Mutating a minibinder against ketosteroid isomerase

The target is ketosteroid isomerase from Favolaschia claudopus.

Target sequence: MTAFTLTKAYTEKLFEILFSDPLTGMTTYFDPSIKTIIAQEEKDPIRHTGVYTLDEWKQVGGSITSRLKDRKLVMVPTAIDVAGNKAFVELAGTATQLNGRPYNNRYMWIMIFNDTGKVVEVREYFDTALVQELMQTNP

Starting binder: SDEDLEALDDIEDAIDEAREAAEENPKNVPVPEELIDAIVKLPRKYPGLRAKYFDYVKKANKGDKDDILEALDEFEDEADDLKEELKKKKKQ

Predicted complex (target, then binder):
């Protein structure tokens, strides 16, 4: 049995599974006690900043996608770098809001892995002004 | 199909590896790479098998040896049942 070492390839596989089969991907790779942080600790229901459990983080995702045509947000990792037990992932989003405007957000995920290869923390950053526009113009 | 039967064989091999890991160190069961590859090919087609995989992962996260081994036994039973079902369809 080999000790886990985080690599770029492992992280690429994670995103391949996560974006093609989200339930299997999250179940496999995310520790159920994962802590997710969007930008800062204080919750803002319009910009979605705050500290979330996995279930709450899924609810934030649903709140965003419910305001998008076809409930569809296509996200693609555009850069992955690994240092120790951390992955630094840039993501590009593509979607159309219900009001017809684009929702092409850009993301940074800092992902912290434990010794068995599970994600235990995600620090997510994105354009919160774009999220605010989405939330306020697509009720 | 022959690809599904091959994936189920891979799943059963990965279950054997997971059983060994759980017996050695139930508190630190790693993400199984071979199982991930096989499960991605099959869970969408066979929801019962996906449910057993999820039960195993939940038990592995909690780290109780007996619960993990029981979940793996149930997972293997489901894979065996599915193999038998697919072999019947292949004869038709």
């Amino acid at each position: 049995m080999t000790a886990f070492t985080l690599t770029k390839a492992y992280t690429e596989k994670l995103f391949e599974i996560l974006f093609s089969d989200p339930l299997t991907g999250m179940t496999t790779y995310f520790d159920p006690s994962i802590k997710t942080i969007i930008a800062q600790e204080e919750k803002d229901p319009i910009r979605h900043t705050g500290v979330y459990t996995l279930d709450e983080w899924k609810q934030v995702g649903g709140s965003i996608t419910s305001r998008l045509k076809d409930r569809k947000l296509v996200m693609v990792p555009t850069a992955i770098d690994v240092a120790g037990n951390k992955a630094f992932v840039e993501l590009a989003g593509t979607a159309t809001q219900l009001n017809g405007r684009p929702y092409n957000n850009r993301y940074m995920w800092i992902m912290i892995f434990n010794d068995t290869g599970k994600v235990v923390e995600v620090r997510e950053y994105f354009d919160t002004a774009l999220v605010q526009e989405l939330m306020q113009t697509n009720p | 199909s022959d690809e599904d039967l091959e994936a189920l064989d891979d799943i059963e091999d990965a279950i054997d590896e997971a059983r060994e890991a759980a017996e050695e160190n139930p508190k630190n069961v790693p993400v199984p790479e071979e199982l991930i590859d096989a499960i991605v090919k099959l869970p969408r087609k066979y929801p019962g098998l996906r449910a057993k995989y999820f039960d195993y992962v939940k038990k592995a996260n909690k780290g109780d040896k007996d619960d993990i081994l029981e979940a793996l036994d149930e997972f293997e039973d489901e894979a065996d049942d599915l193999k038998e079902e697919l072999k019947k369809k292949k004869k038709q």

All structures and binding outcomes here are computed, and none comes from an experiment.

Q: The starting binder is the first template, the best design so far. What happens when its Ile36 changes to Met and Asn61 to His?

A: The design ranks far worse. In the template, Ile36 rests against target Ile17, Thr28 and Tyr29, while Asn61 touches target Pro32 and hydrogen-bonds to Lys118. The mutant cannot be placed reliably on the target, and either change could be responsible.

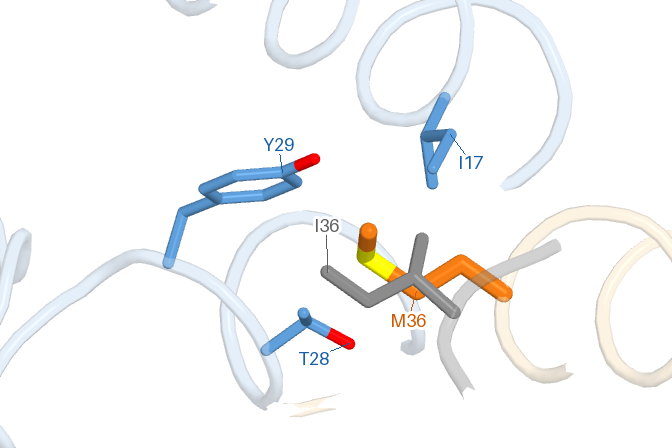
Binder Ile36 to Met near target Ile17, Thr28 and Tyr29, with the old side chain gray, the new one orange and target residues blue. The close-ups each come from a single predicted structure, whose polar contacts are dashed; only those that persist from model to model count as bonds in the text.

Q: What about binder Glu24 to Leu with Ile36 to Lys?

A: Predicted affinity falls sharply, and no dependable binding arrangement emerges. Glu24 only grazes target Met1 in the template. Lysine at 36 would bring a charge into a largely hydrophobic patch, making it the likelier culprit.

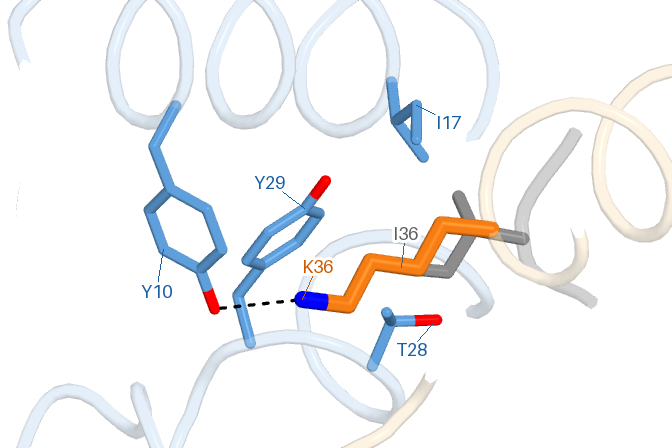
Binder Ile36 to Lys near target Tyr10, Ile17, Thr28 and Tyr29.

Q: How does the binder fare with Arg44 to His and Phe54 to Asn?

A: It scores far below the template. Arg44 forms a salt bridge with target Asp21 and a hydrogen bond to the Ser20 backbone, whereas histidine makes no lasting contact. Phe54 covers target Leu23, Thr24 and Thr27, but the small, polar asparagine reaches only Thr27, with a hydrogen bond.

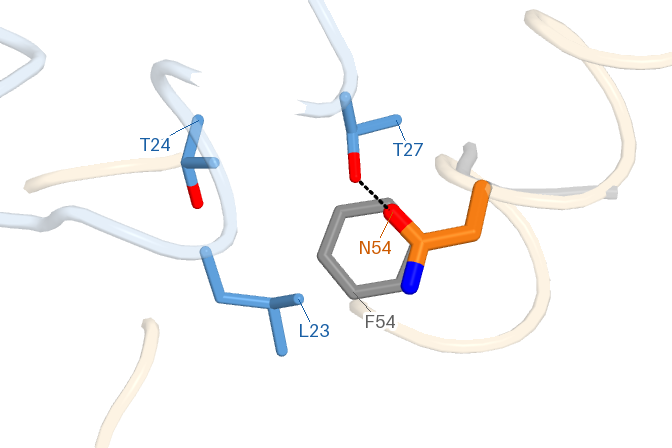
Binder Phe54 to Asn near target Leu23, Thr24 and Thr27.

Q: What comes of binder Ala21 to Phe and Tyr53 to Leu?

A: The pair is predicted to impair binding severely. Ala21 has no stable target contact, but Tyr53, in the binder's third helix, hydrogen-bonds to target Thr28, which leucine's side chain cannot do. The mutant's placement is too uncertain to read new contacts.

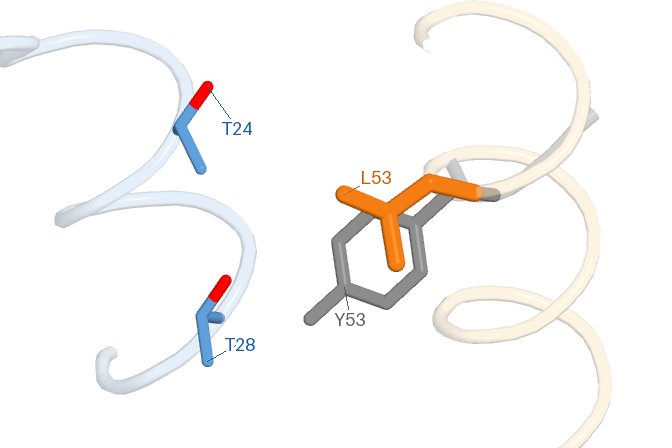
Binder Tyr53 to Leu near target Thr24 and Thr28.

Q: Suppose binder Arg50 to Tyr accompanies Tyr53 to Leu instead?

A: This also ranks far worse, with no trustworthy model of the complex. It removes both the arginine that pairs with target Asp21 and the hydroxyl that bonds to Thr28.

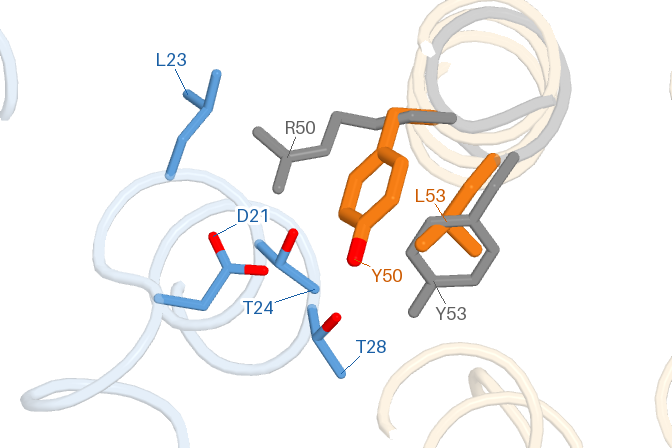
Binder Arg50 to Tyr and Tyr53 to Leu, overlaid on the template's pose, near target Asp21, Leu23, Thr24 and Thr28.

Q: What do binder Asn28 to Lys and Tyr46 to Phe do?

A: Predicted affinity rises, and this design becomes the template with both mutations. Asn28, in a binder loop, touches target Thr116. The longer, positive lysine keeps that contact and adds a salt bridge to target Asp115. Position 46 has no steady contact before or after, so lysine is the more plausible contributor. The gain comes despite binder Arg44 losing its bonds to target Ser20 and Asp21.

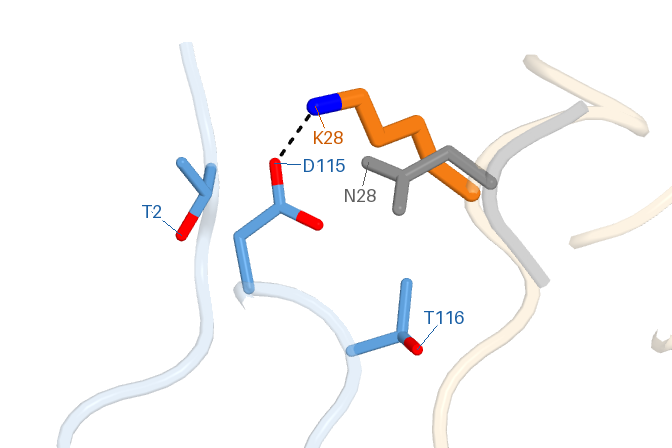
Binder Asn28 to Lys near target Thr2, Asp115 and Thr116.

Q: How do binder Asp37 to Gln and Tyr53 to His compare?

A: The design scores far below the new template and has no reliable placement. Neutral glutamine cannot keep Asp37's salt bridge to target Lys13. Histidine can form hydrogen bonds, but may be too short to reach target Thr28 as tyrosine does.

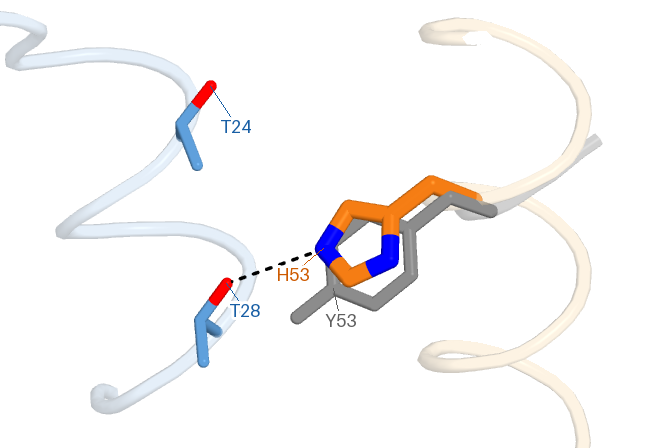
Binder Tyr53 to His near target Thr24 and Thr28.

Q: What follows from binder Lys28 to Ser and Arg50 to His?

A: The modelled interaction gets much weaker. Serine only brushes target Asp115 and Thr116, losing the salt bridge. Histidine gives up Arg50's salt bridge to target Asp21 and its hydrogen bond to Thr24. Binder Arg44 pairs with Asp21 again, apparently without making up for the losses.

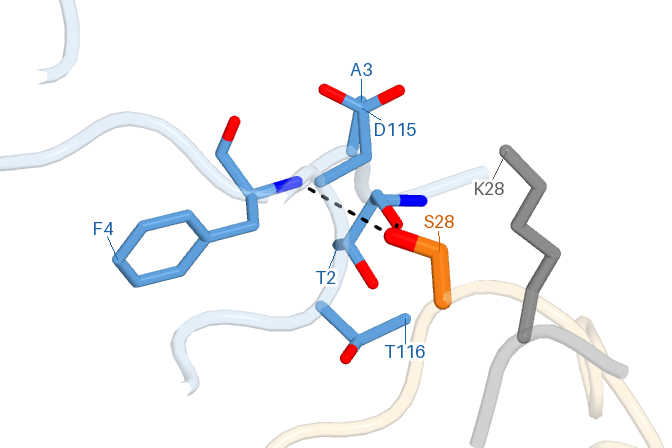
Binder Lys28 to Ser near target Thr2, Ala3, Phe4, Asp115 and Thr116.

Q: And binder Phe54 to Ile with Asn61 to Asp?

A: The ranking is about the same, so the template stays. Isoleucine keeps phenylalanine's contacts with target Leu23 and Thr27 but loses Thr24. Aspartate still touches target Pro32 and turns the hydrogen bond with Lys118 into a salt bridge. Both changes may be neutral, or they may offset each other.

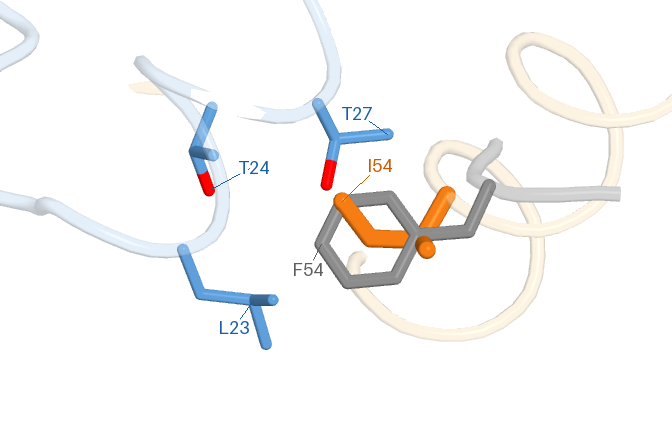
Binder Phe54 to Ile near target Leu23, Thr24 and Thr27.

Q: What is the effect of binder Lys28 to Tyr and Phe54 to Asn?

A: The design ranks worse. Tyrosine lies against target Ala3, Phe4 and Thr116 but forfeits the Asp115 salt bridge. Asparagine again retains only target Thr27, suggesting that the patch around Leu23 prefers a larger, nonpolar partner.

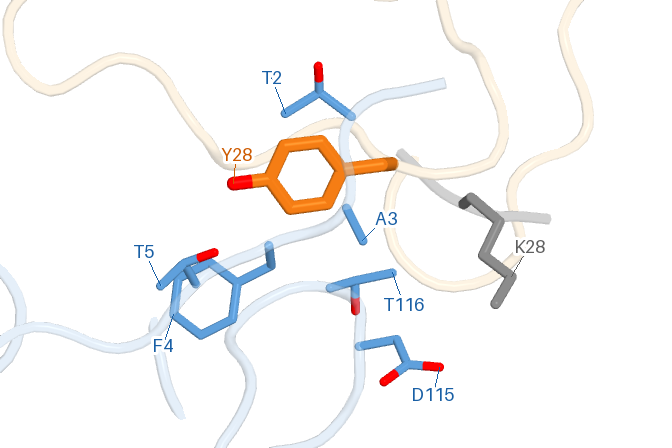
Binder Lys28 to Tyr near target Thr2, Ala3, Phe4, Thr5, Asp115 and Thr116.

Q: Where do binder Val31 to Ile and Phe54 to His lead?

A: Predicted affinity drops steeply. Val31, in the binder's loop, sits against target Tyr29, Gly117 and Lys118, with a backbone hydrogen bond to Thr116. Isoleucine loses that bond and only skims target Thr28 and Lys118. Histidine keeps target Leu23 and Thr27 and hydrogen-bonds to Thr24, so the clearer loss of contact is in the loop.

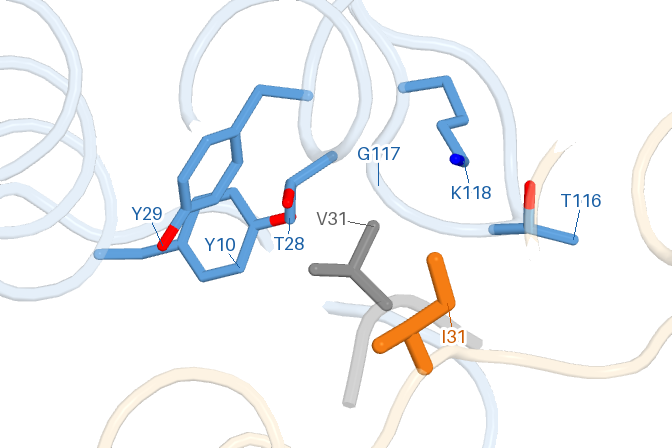
Binder Val31 to Ile near target Tyr29, Thr116, Gly117 and Lys118.

Q: What if binder Val31 to Ile comes with Arg50 to Glu?

A: Again the design scores far below the template. Isoleucine now contacts target Thr28, Tyr29 and Lys118, though still without the backbone bond. Glutamate replaces Arg50's salt bridge with a negative charge beside target Asp21, which probably repels it.

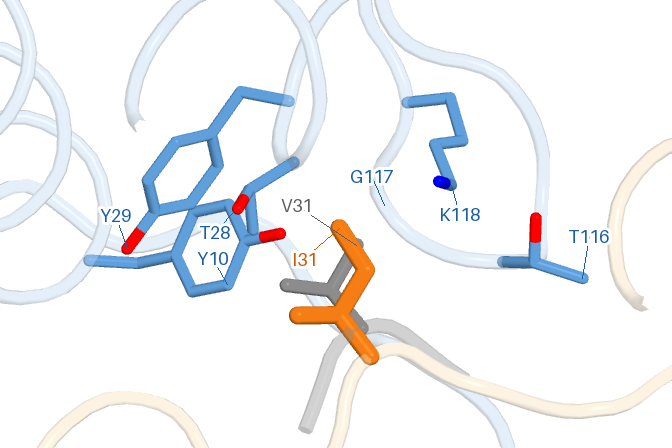
Binder Val31 to Ile near target Thr28, Tyr29, Thr116 and Lys118.

Q: How about binder Ile36 to Phe and Tyr53 to Glu?

A: These are predicted to impair binding greatly, and the binder's position becomes uncertain. Phenylalanine may crowd the space by target Ile17 and Tyr29, while glutamate puts a shorter, charged side chain where tyrosine bonds to Thr28.

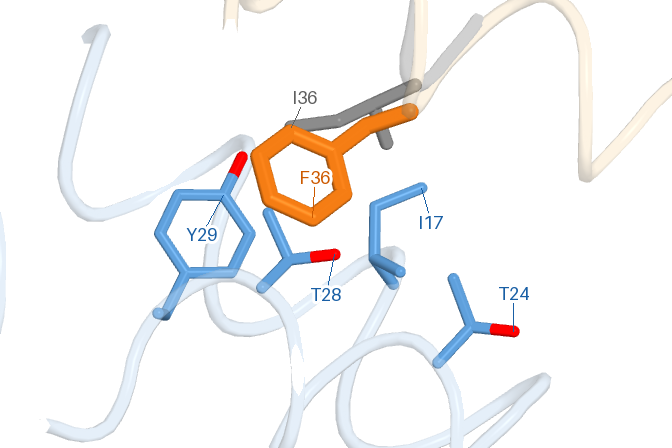
Binder Ile36 to Phe, overlaid on the template's pose, near target Ile17, Thr24, Thr28 and Tyr29.

Q: What results from binder Pro30 to Ile and Ile36 to Pro?

A: The modelled interaction gets stronger, and both mutations enter the template. Pro30 hardly reaches target Thr116, whereas isoleucine settles against it and the hydrophobic Phe4. The compact proline at 36, early in the second helix, keeps target Ile17 and Thr28 but releases Tyr29. Binder Val40 gains target Asp21 and Thr24, while Val31 loses Tyr29, Gly117 and its backbone bond, so that bond seems dispensable. Neither mutation can be credited alone.

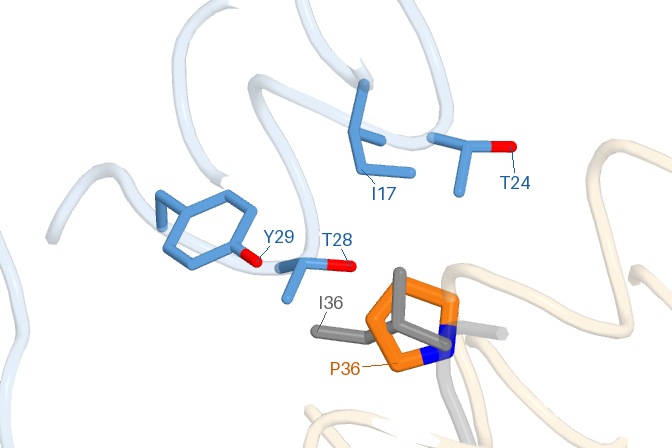
Binder Ile36 to Pro near target Ile17, Thr24, Thr28 and Tyr29.

Q: What happens with binder Pro36 to Tyr and Asn61 to Asp?

A: The design ranks far worse, with no credible placement. Aspartate at 61, facing target Lys118, was tolerated in an earlier pairing. Suspicion therefore falls on tyrosine, which may be too bulky for proline's spot against target Ile17 and Thr28.

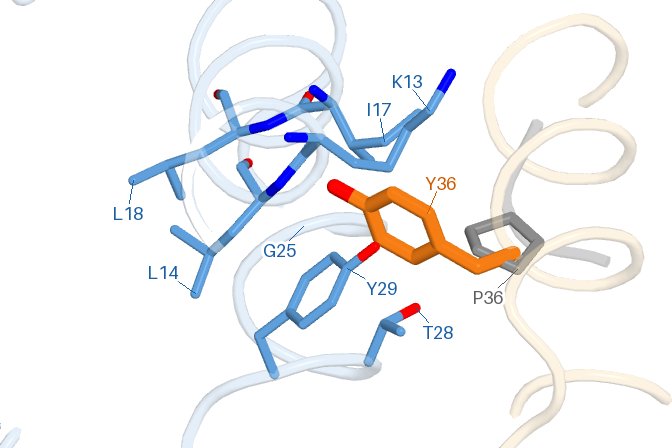
Binder Pro36 to Tyr, overlaid on the template's pose, near target Ile17, Leu18, Thr28 and Tyr29.

Q: What do binder Asp37 to Glu and Tyr53 to Leu bring?

A: Predicted affinity falls a long way. Glutamate preserves the salt bridge to target Lys13 and avoids aspartate's close approach to the negative Glu16. Leucine, however, loses the hydrogen bond and makes only faint contact with target Thr24 and Thr28. Binder Pro36 also loses target Ile17. The missing tyrosine is the likelier cause.

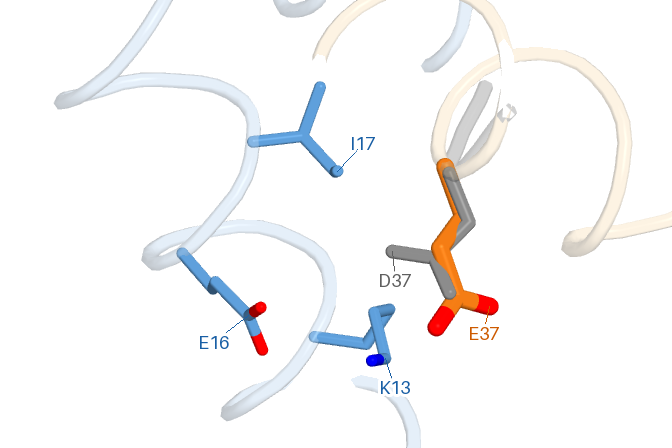
Binder Asp37 to Glu near target Lys13, Glu16 and Ile17.

Q: How does the binder respond to Ile30 to Tyr and Tyr53 to Gln?

A: It scores far below the template, and the complex cannot be modelled with confidence. Tyrosine may fit less well than isoleucine against target Phe4 and Thr116, and glutamine, though polar, lacks Tyr53's ring and reach toward Thr28.

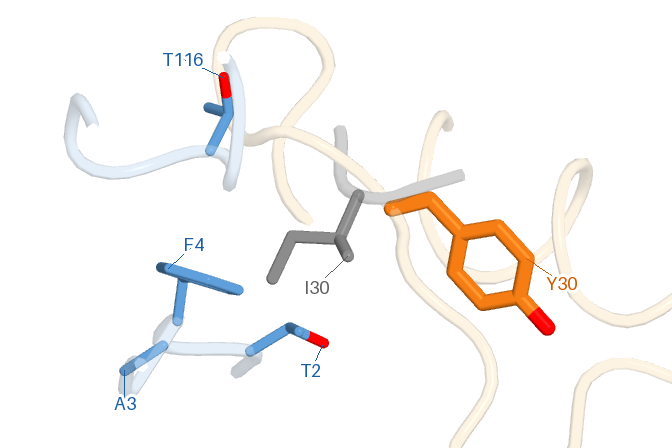
Binder Ile30 to Tyr, overlaid on the template's pose, near target Thr2, Ala3, Phe4 and Thr116.

The best design carries Asn28 to Lys, Pro30 to Ile, Ile36 to Pro and Tyr46 to Phe. It ranks far better than the start, with a confidently predicted interface.

Final binder: SDEDLEALDDIEDAIDEAREAAEENPKKVIVPEELPDAIVKLPRKFPGLRAKYFDYVKKANKGDKDDILEALDEFEDEADDLKEELKKKKKQ

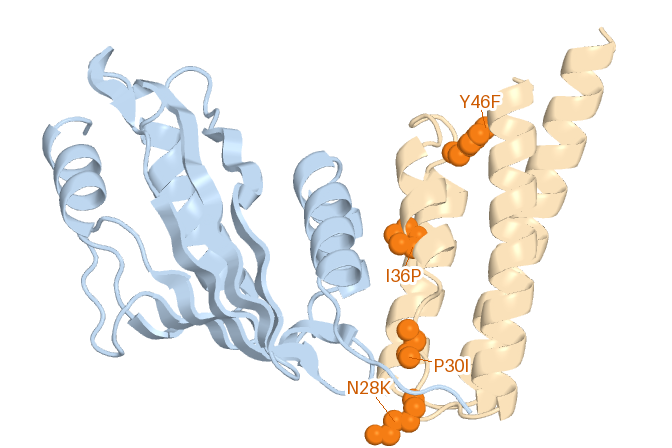
The final complex, with the target pale blue, the binder pale orange and side chains that differ from the start as orange spheres.

For this target, the predictions favor compact nonpolar residues at binder positions 36 and 40, against target Ile17, and a sizeable hydrophobic one at 54, against Leu23 and Thr27, where binder Val57 also rests on Thr27. They favor Tyr53 bonded to target Thr28, since every design replacing it ranks far worse. In the binder's loop, they favor Ile30 against target Phe4 and Thr116, and keeping Val31. Around these, they favor complementary partners: binder Lys28 for target Asp115, Arg50 for Asp21, an acid at 37 for Lys13, and Asn or Asp at 61 for Lys118.

The predictions argue against long, aromatic or charged side chains at binder position 36, a small polar one at 54, and a negative charge at 50. Because every mutation is tested alongside another, these preferences remain inferences.